# Mutating an antibody Fv against the putative regulatory protein HPQ03_16430

The target, putative regulatory protein HPQ03_16430 (possibly a single domain of it): MEQNLLSIGFGSTVVADRVVAIVSPNSAPMKRLKDEAKKDKRLIDATHGRRTRAIIIMDSNHIVLSAIQAETVSQRYSTL

The starting antibody Fv: VH: QVQLQESGPGLVKPSQTLSLTCSFSGFPFSTPGMAVGWIRQPSGKGLEWLAYISSNDEKNYNPSLKSRLTISKDTSKNQVSLKITSVTAADTAVYFCARIRMRRAGYWGQGTLVTVSS VL: DIQMTQSTSSLSASVGDRVTITCRASQRIFYRVAWYQQKPGKAVKLLIYYSFILQSGVPSRFSGSGSGTDYTLTISSLQQEDFATYFCQQTSSFPWTFGQGTKLEIK

In silico complex, binder last:
């Protein structure tokens, strides 16, 4: 099975075929989504201590945080 | 511009095989997570997914119809085809093809009516 | 299969009204709901995905919400061009089943 990997910064990748959405973290629904995922232990922090600049929603219901801007992650996805 | 267009026979007799072709343009059928699939809508009824085929040739069929469905692609022609065997009046519907990305159908064709009648 | 139920089959409203269309899933689907608009003679249009994320190019008067099994599409100020049938769809597992549709009629 061949899978494409999407770079999300600091050497971290996600399986591109499993991405549901790539969004900016700056709205109340996104904050609630992040808080719910943390409570349920579905939050994966890939920011390496930097400010969250993108939220990547996976088909497993995991929420992955990236320090790369959502626009940049989306651009990388589009060019795979 | 992304475009999809269905073509089909219009009228098919019971017990025959229904063949549909989706011709598309405006996108490369190579992007990860990209697929093209088929949805139908019987008159006055809801929408039903039938099957889809991904850019890496993975095929998925609605289990309720799987024994009668075959989906395939022709990358040289930018086409995806669906065959439905042993049709009955219950297969009368408008048939749509759609481009799927990130598990949702962002672009649809206008649909083609297929009537199954003696 | 996951069943999606839109309990209202048709709904009448006036231009300028706030309209809400509801959809219930037969099990928890964790925001995996899309909303579509269907007009006669036109291609179906994706409006909302992941329950609340607006598709690019869709007017901001459309919004979505919900969690668990109960999800809604809201049009904050109804426009003449919003006369259509609206479908919810679960995107959790294939076959990605649709609700029965809600026809929005303008008075």
């Amino acid at each position: 099975m061949e899978q494409n990997l999407l770079s999300i910064g600091f050497g971290s990748t996600v399986v591109a075929d499993r991405v549901v959405a790539i969004v900016s973290p700056n709205s109340a629904p996104m904050k609630r989504l992040k808080d719910e995922a943390k409570k349920d232990k579905r939050l994966i922090d890939a920011t390496h201590g930097r400010r969250t600049r993108a939220i990547i929603i996976m088909d497993s219901n995991h929420i992955v945080l990236s320090a790369i801007q959502a626009e940049t992650v989306s651009q990388r996805y589009s060019t795979l | 511009q992304v475009q999809l267009q269905e073509s089909g026979p219009g009228l098919v007799k019971p017990s025959q095989t229904l063949s549909l072709t989706c011709s598309f343009s405006g996108f490369p059928f190579s992007t990860p997570g990209m697929a093209v699939g088929w949805i139908r809508q019987p008159s006055g009824k809801g929408l039903e997914w039938l099957a889809y085929i991904s850019s890496n040739d993975e095929k998925n069929y609605n289990p309720s119809l799987k024994s009668r469905l075959t989906i395939s692609k022709d990358t040289s022609k930018n086409q995806v085809s669906l065959k439905i065997t042993s049709v009955t009046a219950a297969d009368t519907a408008v048939y749509f093809c759609a481009r799927i990305r990130m598990r949702r159908a962002g672009y649809w064709g206008q649909g083609t009516l297929v009537t199954v009648s003696s | 299969d996951i069943q999606m139920t839109q309990s209202t089959s048709s709904l009448s409203a006036s231009v300028g009204d706030r309209v809400t269309i509801t959809c219930r899933a037969s099990q928890r689907i964790f925001y995996r709901v899309a909303w579509y608009q269907q007009k006669p003679g036109k291609a179906v249009k994706l409006l909302i995905y992941y329950s609340f994320i607006l598709q690019s190019g869709v007017p901001s008067r459309f919004s979505g919400s919900g969690s668990g099994t109960d999800y809604t599409l809201t049009i904050s100020s109804l426009q003449q061009e919003d006369f259509a049938t609206y479908f919810c769809q679960q995107t959790s597992s294939f076959p990605w089943t649709f609700g029965q549709g809600t026809k929005l009629e303008i008075k």

Every structure and every effect on binding described here came from computation, not experiment. Antibody residues carry the prefix H: (heavy chain) or L: (light chain) and are numbered sequentially along each chain. Target residues have no prefix.

## The binding site

The heavy chain met the target around Asp17, Val20 and Tyr77. In CDR-H1, H:Pro32 lay against Asn4 and Leu80, and the backbone of H:Gly33 hydrogen-bonded to Asp17. In CDR-H3, H:Arg101 and H:Met102 touched Tyr77, H:Arg103 paired with Asp59, and H:Arg104 bonded to the Val20 backbone.

In CDR-L1, L:Phe30 and L:Arg32 met Asn61, while L:Tyr31 reached the helical residues Leu33 and Glu36. In CDR-L2, L:Tyr50, L:Phe52 and L:Ile53 covered a nonpolar surface formed by Val20, Val23, Pro29, Met30, Leu33 and Ile57.

Each mutant was built from and compared with the parent sequence, meaning the best design up to that point.

## L:Arg32→Asn / L:Phe52→Arg

This pair of mutations was predicted to impair binding. L:Arg32 had hydrogen-bonded to Asn61 and the Met58 backbone, and L:Phe52 had rested on Pro29 and Met30. The mutant could not be placed reliably. Asparagine may have been too short, or arginine too polar for the helix surface, but their effects were not separated.

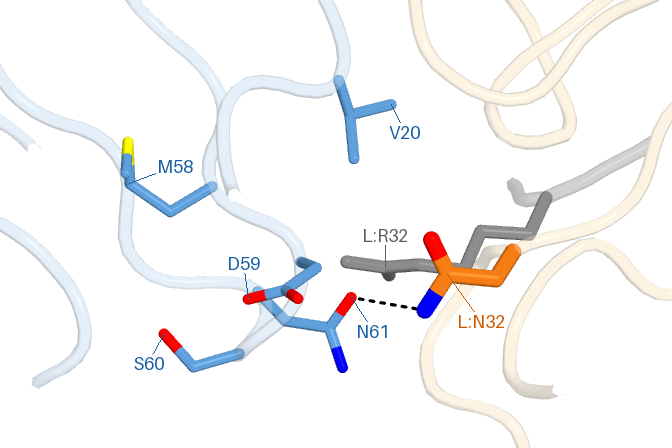
L:Arg32→Asn, with the old side chain in gray, the new one in orange and target residues, including Met58 and Asn61, in blue. In every panel, a dashed line is a polar contact in that particular model; the description keeps to bonds found in a majority of the models.

## L:Arg32→Asn / L:Tyr50→Lys

Combining the same asparagine with lysine at L:50 gave a large predicted loss. L:Tyr50 had covered Val20, Leu33 and Ile57. No dependable structure emerged, but exchanging a broad ring for a charged chain beside three hydrocarbon side chains plausibly contributed.

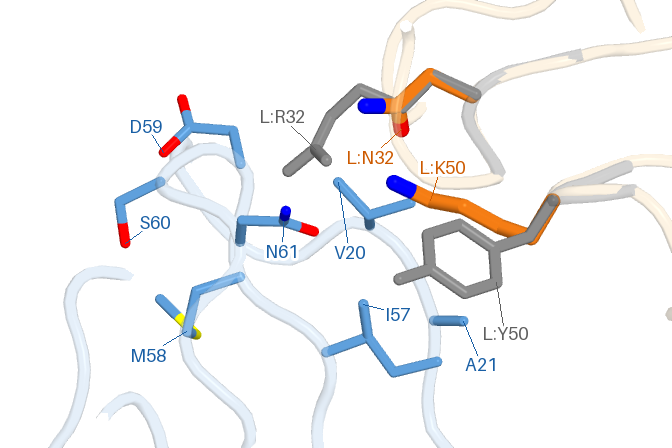
L:Arg32→Asn / L:Tyr50→Lys laid onto the parent's pose, near Val20, Ile57, Met58 and Asn61.

## L:Tyr50→Thr

Threonine at L:50, with no other mutation, was predicted to diminish binding greatly. The mutant's placement was uncertain. Threonine keeps a hydroxyl but is much too short to span Val20, Leu33 and Ile57, which suggested that the tyrosine's ring mattered.

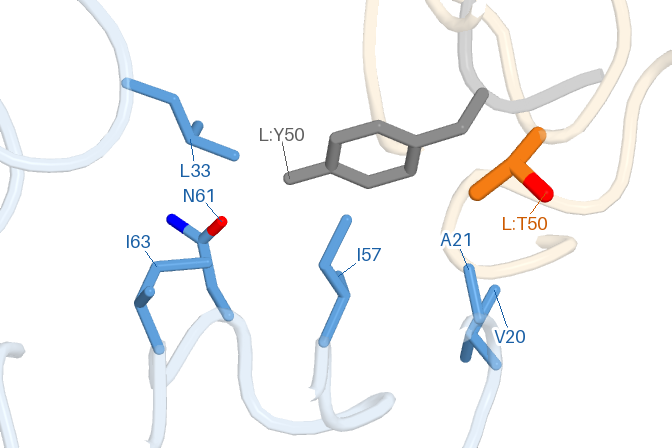
L:Tyr50→Thr beside Val20, Leu33 and Ile57.

## L:Phe52→Gly

Predicted binding was sharply reduced with glycine at L:52. The mutation removed the side chain that had covered Pro29 and Met30, and the new contacts could not be established. Lost nonpolar burial was the likely cause, perhaps along with a more flexible loop.

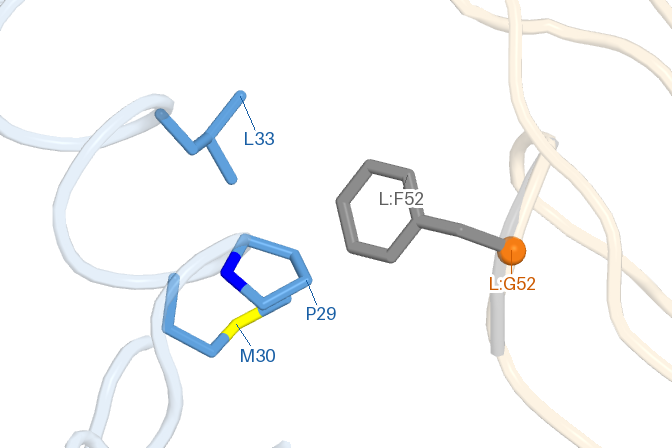
L:Phe52→Gly overlaid on the parent's pose, with Pro29, Met30 and Leu33.

## H:Asn56→Lys

Lysine at this CDR-H2 position was predicted to improve binding. The asparagine had only grazed Glu2 and Asp17. The lysine formed a salt bridge with Asp17 and hydrogen bonds to Asn4 and the Glu2 backbone, so its extra reach and positive charge apparently suited these acidic loops. The mutant became the parent sequence.

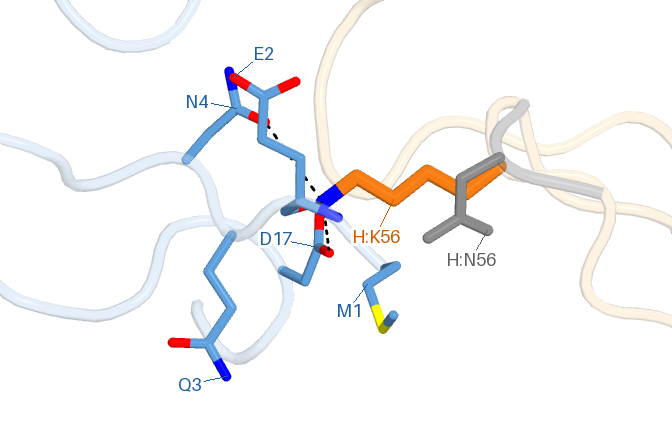
H:Asn56→Lys with Glu2, Asn4 and Asp17.

## L:Ile53→Val

Shortening L:Ile53 to valine left predicted binding essentially unchanged. Isoleucine had sat against Val23, which valine scarcely reached, while elsewhere H:Glu58 gained contact with Met1. The lost packing may have been minor or offset. The mutation was not kept.

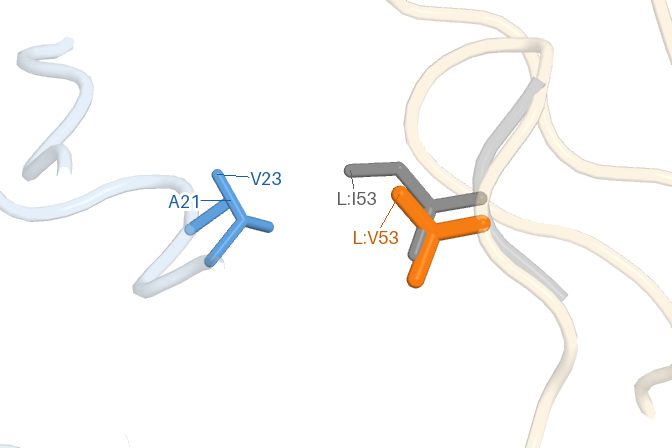
L:Ile53→Val next to Ala21 and Val23.

## H:Arg101→Ala

Alanine at H:101 brought neither a clear predicted gain nor a loss. The arginine had leaned on Tyr77 and hydrogen-bonded to Ser78. Alanine made no lasting contact, although H:Arg103 gained a bond to the Asp17 backbone. The arginine thus appeared dispensable despite its contacts, but the parent sequence stayed as it was.

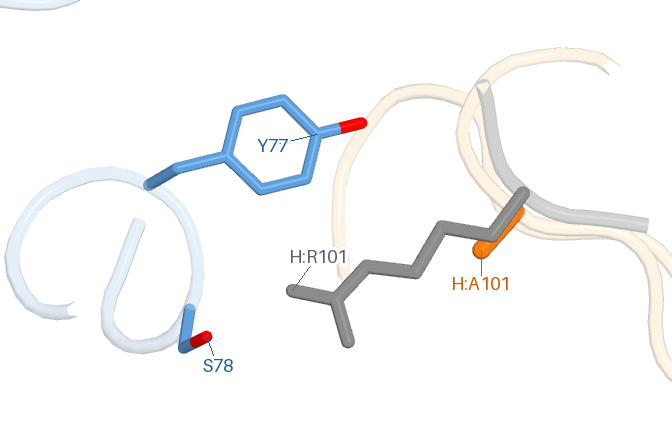
H:Arg101→Ala with Tyr77 and Ser78.

## H:Arg104→Val

Replacing H:Arg104 with valine was predicted to impair binding. The hydrogen bond to the Val20 backbone disappeared, and valine found no stable contact of its own. This position probably needed a long side chain able to donate a hydrogen bond.

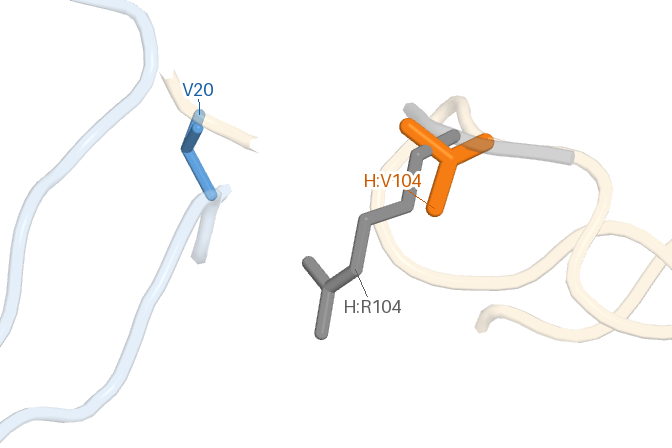
H:Arg104→Val near Val20.

## L:Ile53→Leu

Leucine at L:53 produced a predicted gain. Like isoleucine, it lay against Val23, and elsewhere L:Arg32 lost its bond to the Met58 backbone. These contacts did not explain the result, though leucine's different branching may have fitted better. It joined H:Lys56 in the parent sequence.

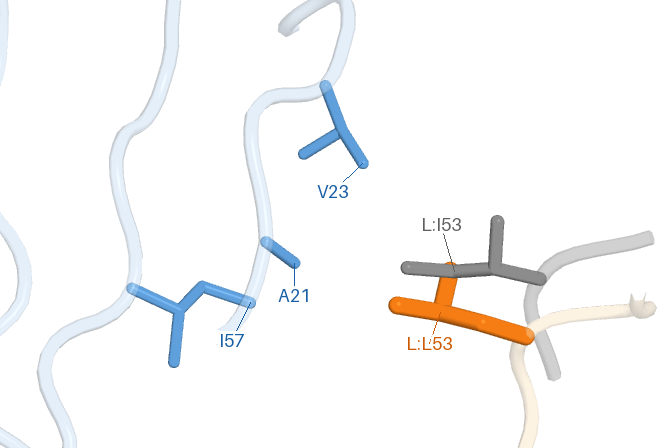
L:Ile53→Leu beside Ala21, Val23 and Ile57.

## H:Gly33→Glu / L:Phe52→Asn

Together these mutations were predicted to diminish binding severely. The mutant had no trustworthy pose. Glutamate may have been repelled by Asp17, the partner of the H:Gly33 backbone, while asparagine offered Pro29 and Met30 a small polar group in place of a ring. Either or both could have been responsible.

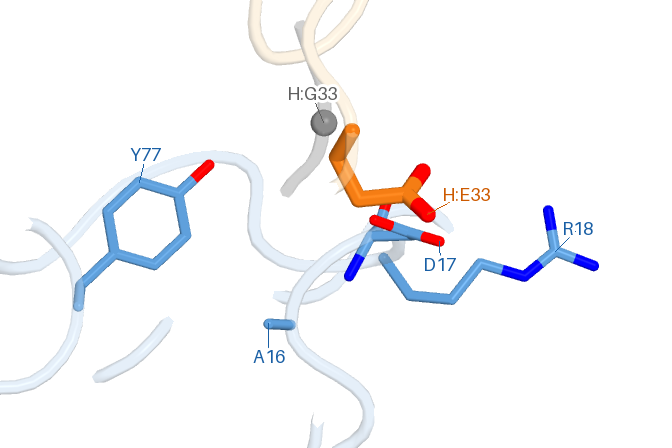
H:Gly33→Glu laid onto the parent's pose, near Ala16, Asp17 and Tyr77.

## H:Arg101→Val / L:Tyr50→Gln

A large predicted loss followed this double mutation. In the parent sequence, H:Arg101 touched Tyr77, and L:Tyr50 now hydrogen-bonded to Asn61 while covering Leu33 and Ile57. The new contacts were uncertain. Since H:101 had tolerated alanine whereas L:50 had not tolerated threonine, losing the tyrosine was the likelier cause.

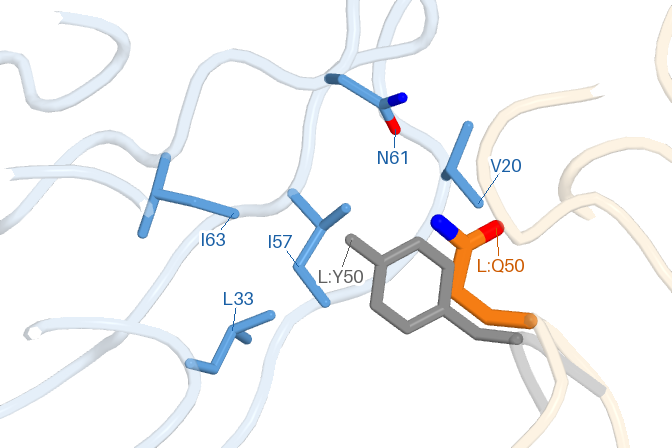
L:Tyr50→Gln with Leu33, Ile57 and Asn61.

## L:Tyr50→Ser

With serine at L:50, predicted binding was greatly reduced. The antibody adopted a different pose, in which serine merely brushed Val20 and Ala21 and made none of the tyrosine's contacts with Leu33, Ile57 and Asn61. As with threonine, a hydroxyl without the ring seemed insufficient.

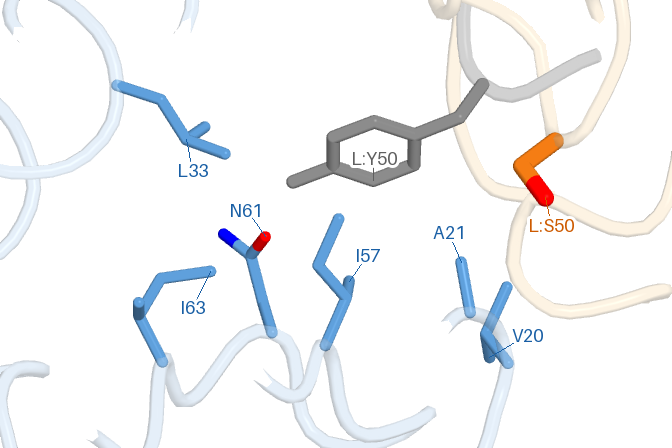
L:Tyr50→Ser with Val20, Ala21, Leu33 and Ile57.

## L:Tyr49→Lys

This framework mutation was predicted to impair binding severely. L:Tyr49 had only skimmed Val20 and Ala21, and lysine made no persistent contact. Nearby, L:Arg32 switched from the backbone of Asp59 to that of Met58, and L:Tyr50 gained contact with Val20. Such modest shifts did not account for the size of the loss; the tyrosine may have supported the neighboring loops.

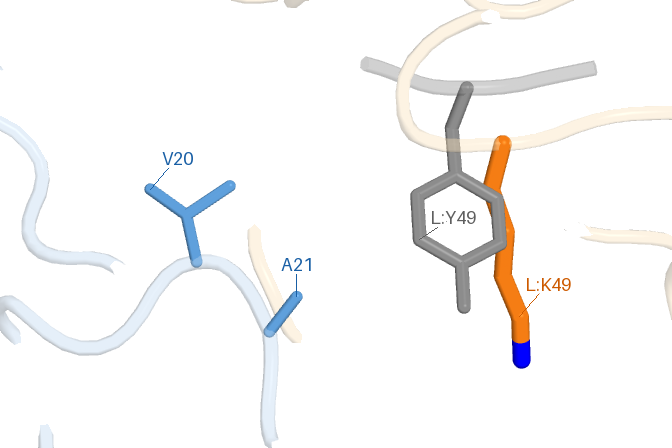
L:Tyr49→Lys near Val20 and Ala21.

## H:Arg101→His / H:Arg103→Lys

These two CDR-H3 mutations were predicted to boost binding greatly. H:His101 hydrogen-bonded to Tyr77, which the arginine had simply rested against. H:Lys103 kept the packing and salt bridge with Asp59 and gave up contact with Val20, but no longer held a positive charge close to Arg18. Farther away, L:Phe30 met Arg42, and L:Arg28 gained a salt bridge with Asp40, though it also approached the like-charged Arg42.

The new polar bonds and relief of repulsion at Arg18 may all have helped, so neither mutation could be credited alone. Both were carried into the parent sequence.

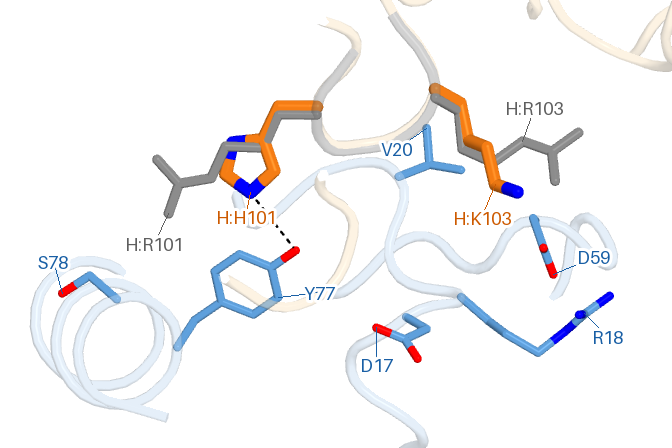
H:Arg101→His / H:Arg103→Lys with Arg18, Asp59 and Tyr77.

## H:Gly33→His / L:Tyr50→Leu

This combination gave a predicted loss. Histidine hydrogen-bonded to Asp17 and lay against Ala16 and Tyr77, but its neighbor H:Pro32 lost contact with Asn4 and Ala16 and its backbone bond to Tyr77. Leucine touched Val20 instead of Leu33 and Ile57. New contacts from L:Phe52 to Leu33 and from L:Arg32 to the Met58 backbone evidently did not compensate. Displacement of the proline, loss of the tyrosine ring, or both could explain the result.

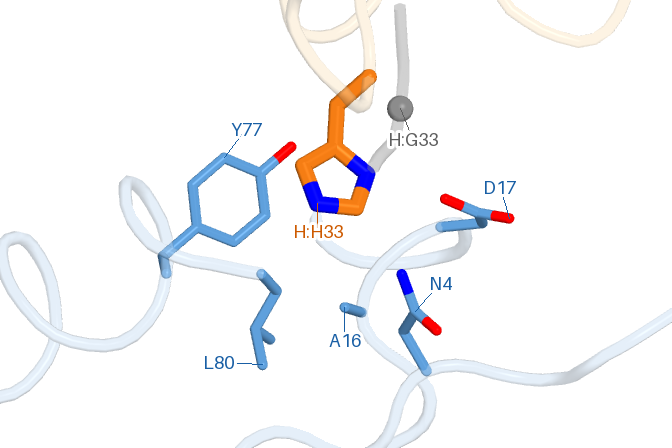
H:Gly33→His among Asn4, Ala16, Asp17 and Tyr77.

## H:Met102→Ala

Trimming H:Met102 to alanine was predicted to diminish binding. Methionine had bridged Val20 and Tyr77, whereas alanine reached only Val20. In the light chain, L:Phe30 and L:Arg28 parted from Arg42, and L:Arg32 touched Asn61 without its hydrogen bond. A long nonpolar side chain seemed to fill the space between strand and helix better.

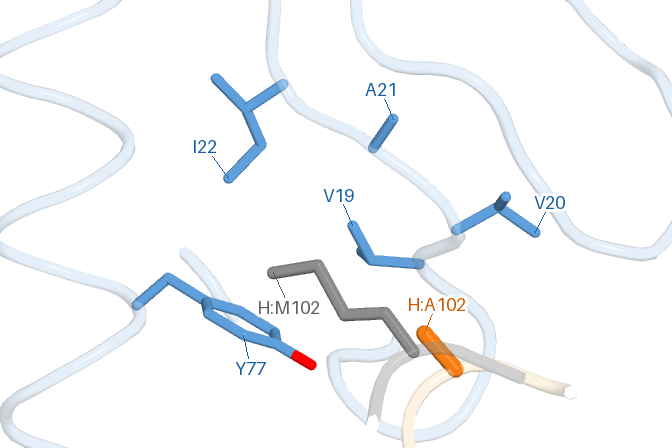
H:Met102→Ala with Val19, Val20 and Tyr77.

## H:Arg104→Leu / L:Phe52→Tyr

Predicted binding was reduced in this double mutant. Leucine, like valine earlier, lost the bond to the Val20 backbone, and tyrosine kept contact with Pro29 but not Met30. Elsewhere, L:Arg32 reached Val20 and H:Pro32 left Ala16. The valine result suggested a cost at H:104, leaving the tyrosine's own effect unresolved.

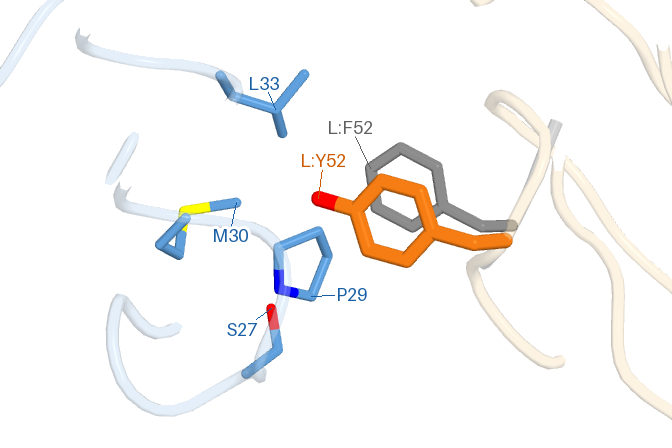
L:Phe52→Tyr beside Pro29, Met30 and Leu33.

## The final design

The best design carried H:Asn56→Lys / H:Arg101→His / H:Arg103→Lys / L:Ile53→Leu, and its predicted binding was greatly improved over the start.

Its sequence: VH: QVQLQESGPGLVKPSQTLSLTCSFSGFPFSTPGMAVGWIRQPSGKGLEWLAYISSKDEKNYNPSLKSRLTISKDTSKNQVSLKITSVTAADTAVYFCARIHMKRAGYWGQGTLVTVSS VL: DIQMTQSTSSLSASVGDRVTITCRASQRIFYRVAWYQQKPGKAVKLLIYYSFLLQSGVPSRFSGSGSGTDYTLTISSLQQEDFATYFCQQTSSFPWTFGQGTKLEIK

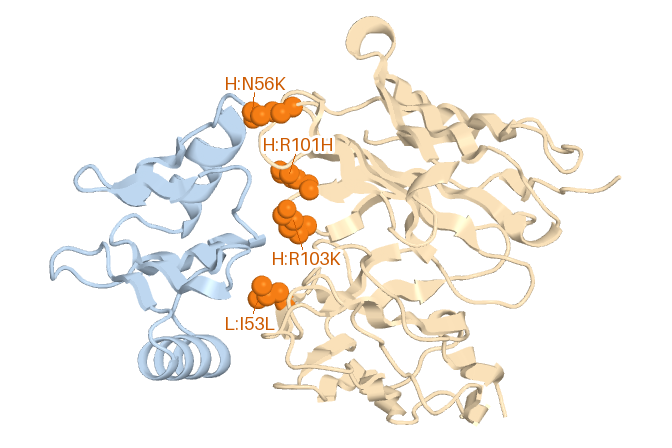
The final complex, with the target in pale blue, the antibody in pale orange and the mutated side chains as orange spheres.

## What this target wants from a binder

The predictions favored large rings over the target's nonpolar surface: tyrosine at L:50 against Leu33 and Ile57, and phenylalanine at L:52 against Pro29 and Met30. They also favored leucine at L:53 by Val23, methionine at H:102 between Val20 and Tyr77, and keeping the framework residue L:Tyr49 despite its slight direct contact.

Around that core, they favored well-placed charges and hydrogen-bond donors: lysine at H:56 for Asp17, arginine at H:104 for the Val20 backbone and, as a pair, histidine at H:101 for Tyr77 with lysine at H:103 for Asp59, clear of Arg18.

They argued against small polar residues at L:50, glycine at L:52, lysine at L:49, alanine at H:102 and aliphatic residues at H:104. H:Gly33 and L:Arg32 were changed only in double mutants, all with predicted losses, so keeping them is the cautious choice on weaker evidence.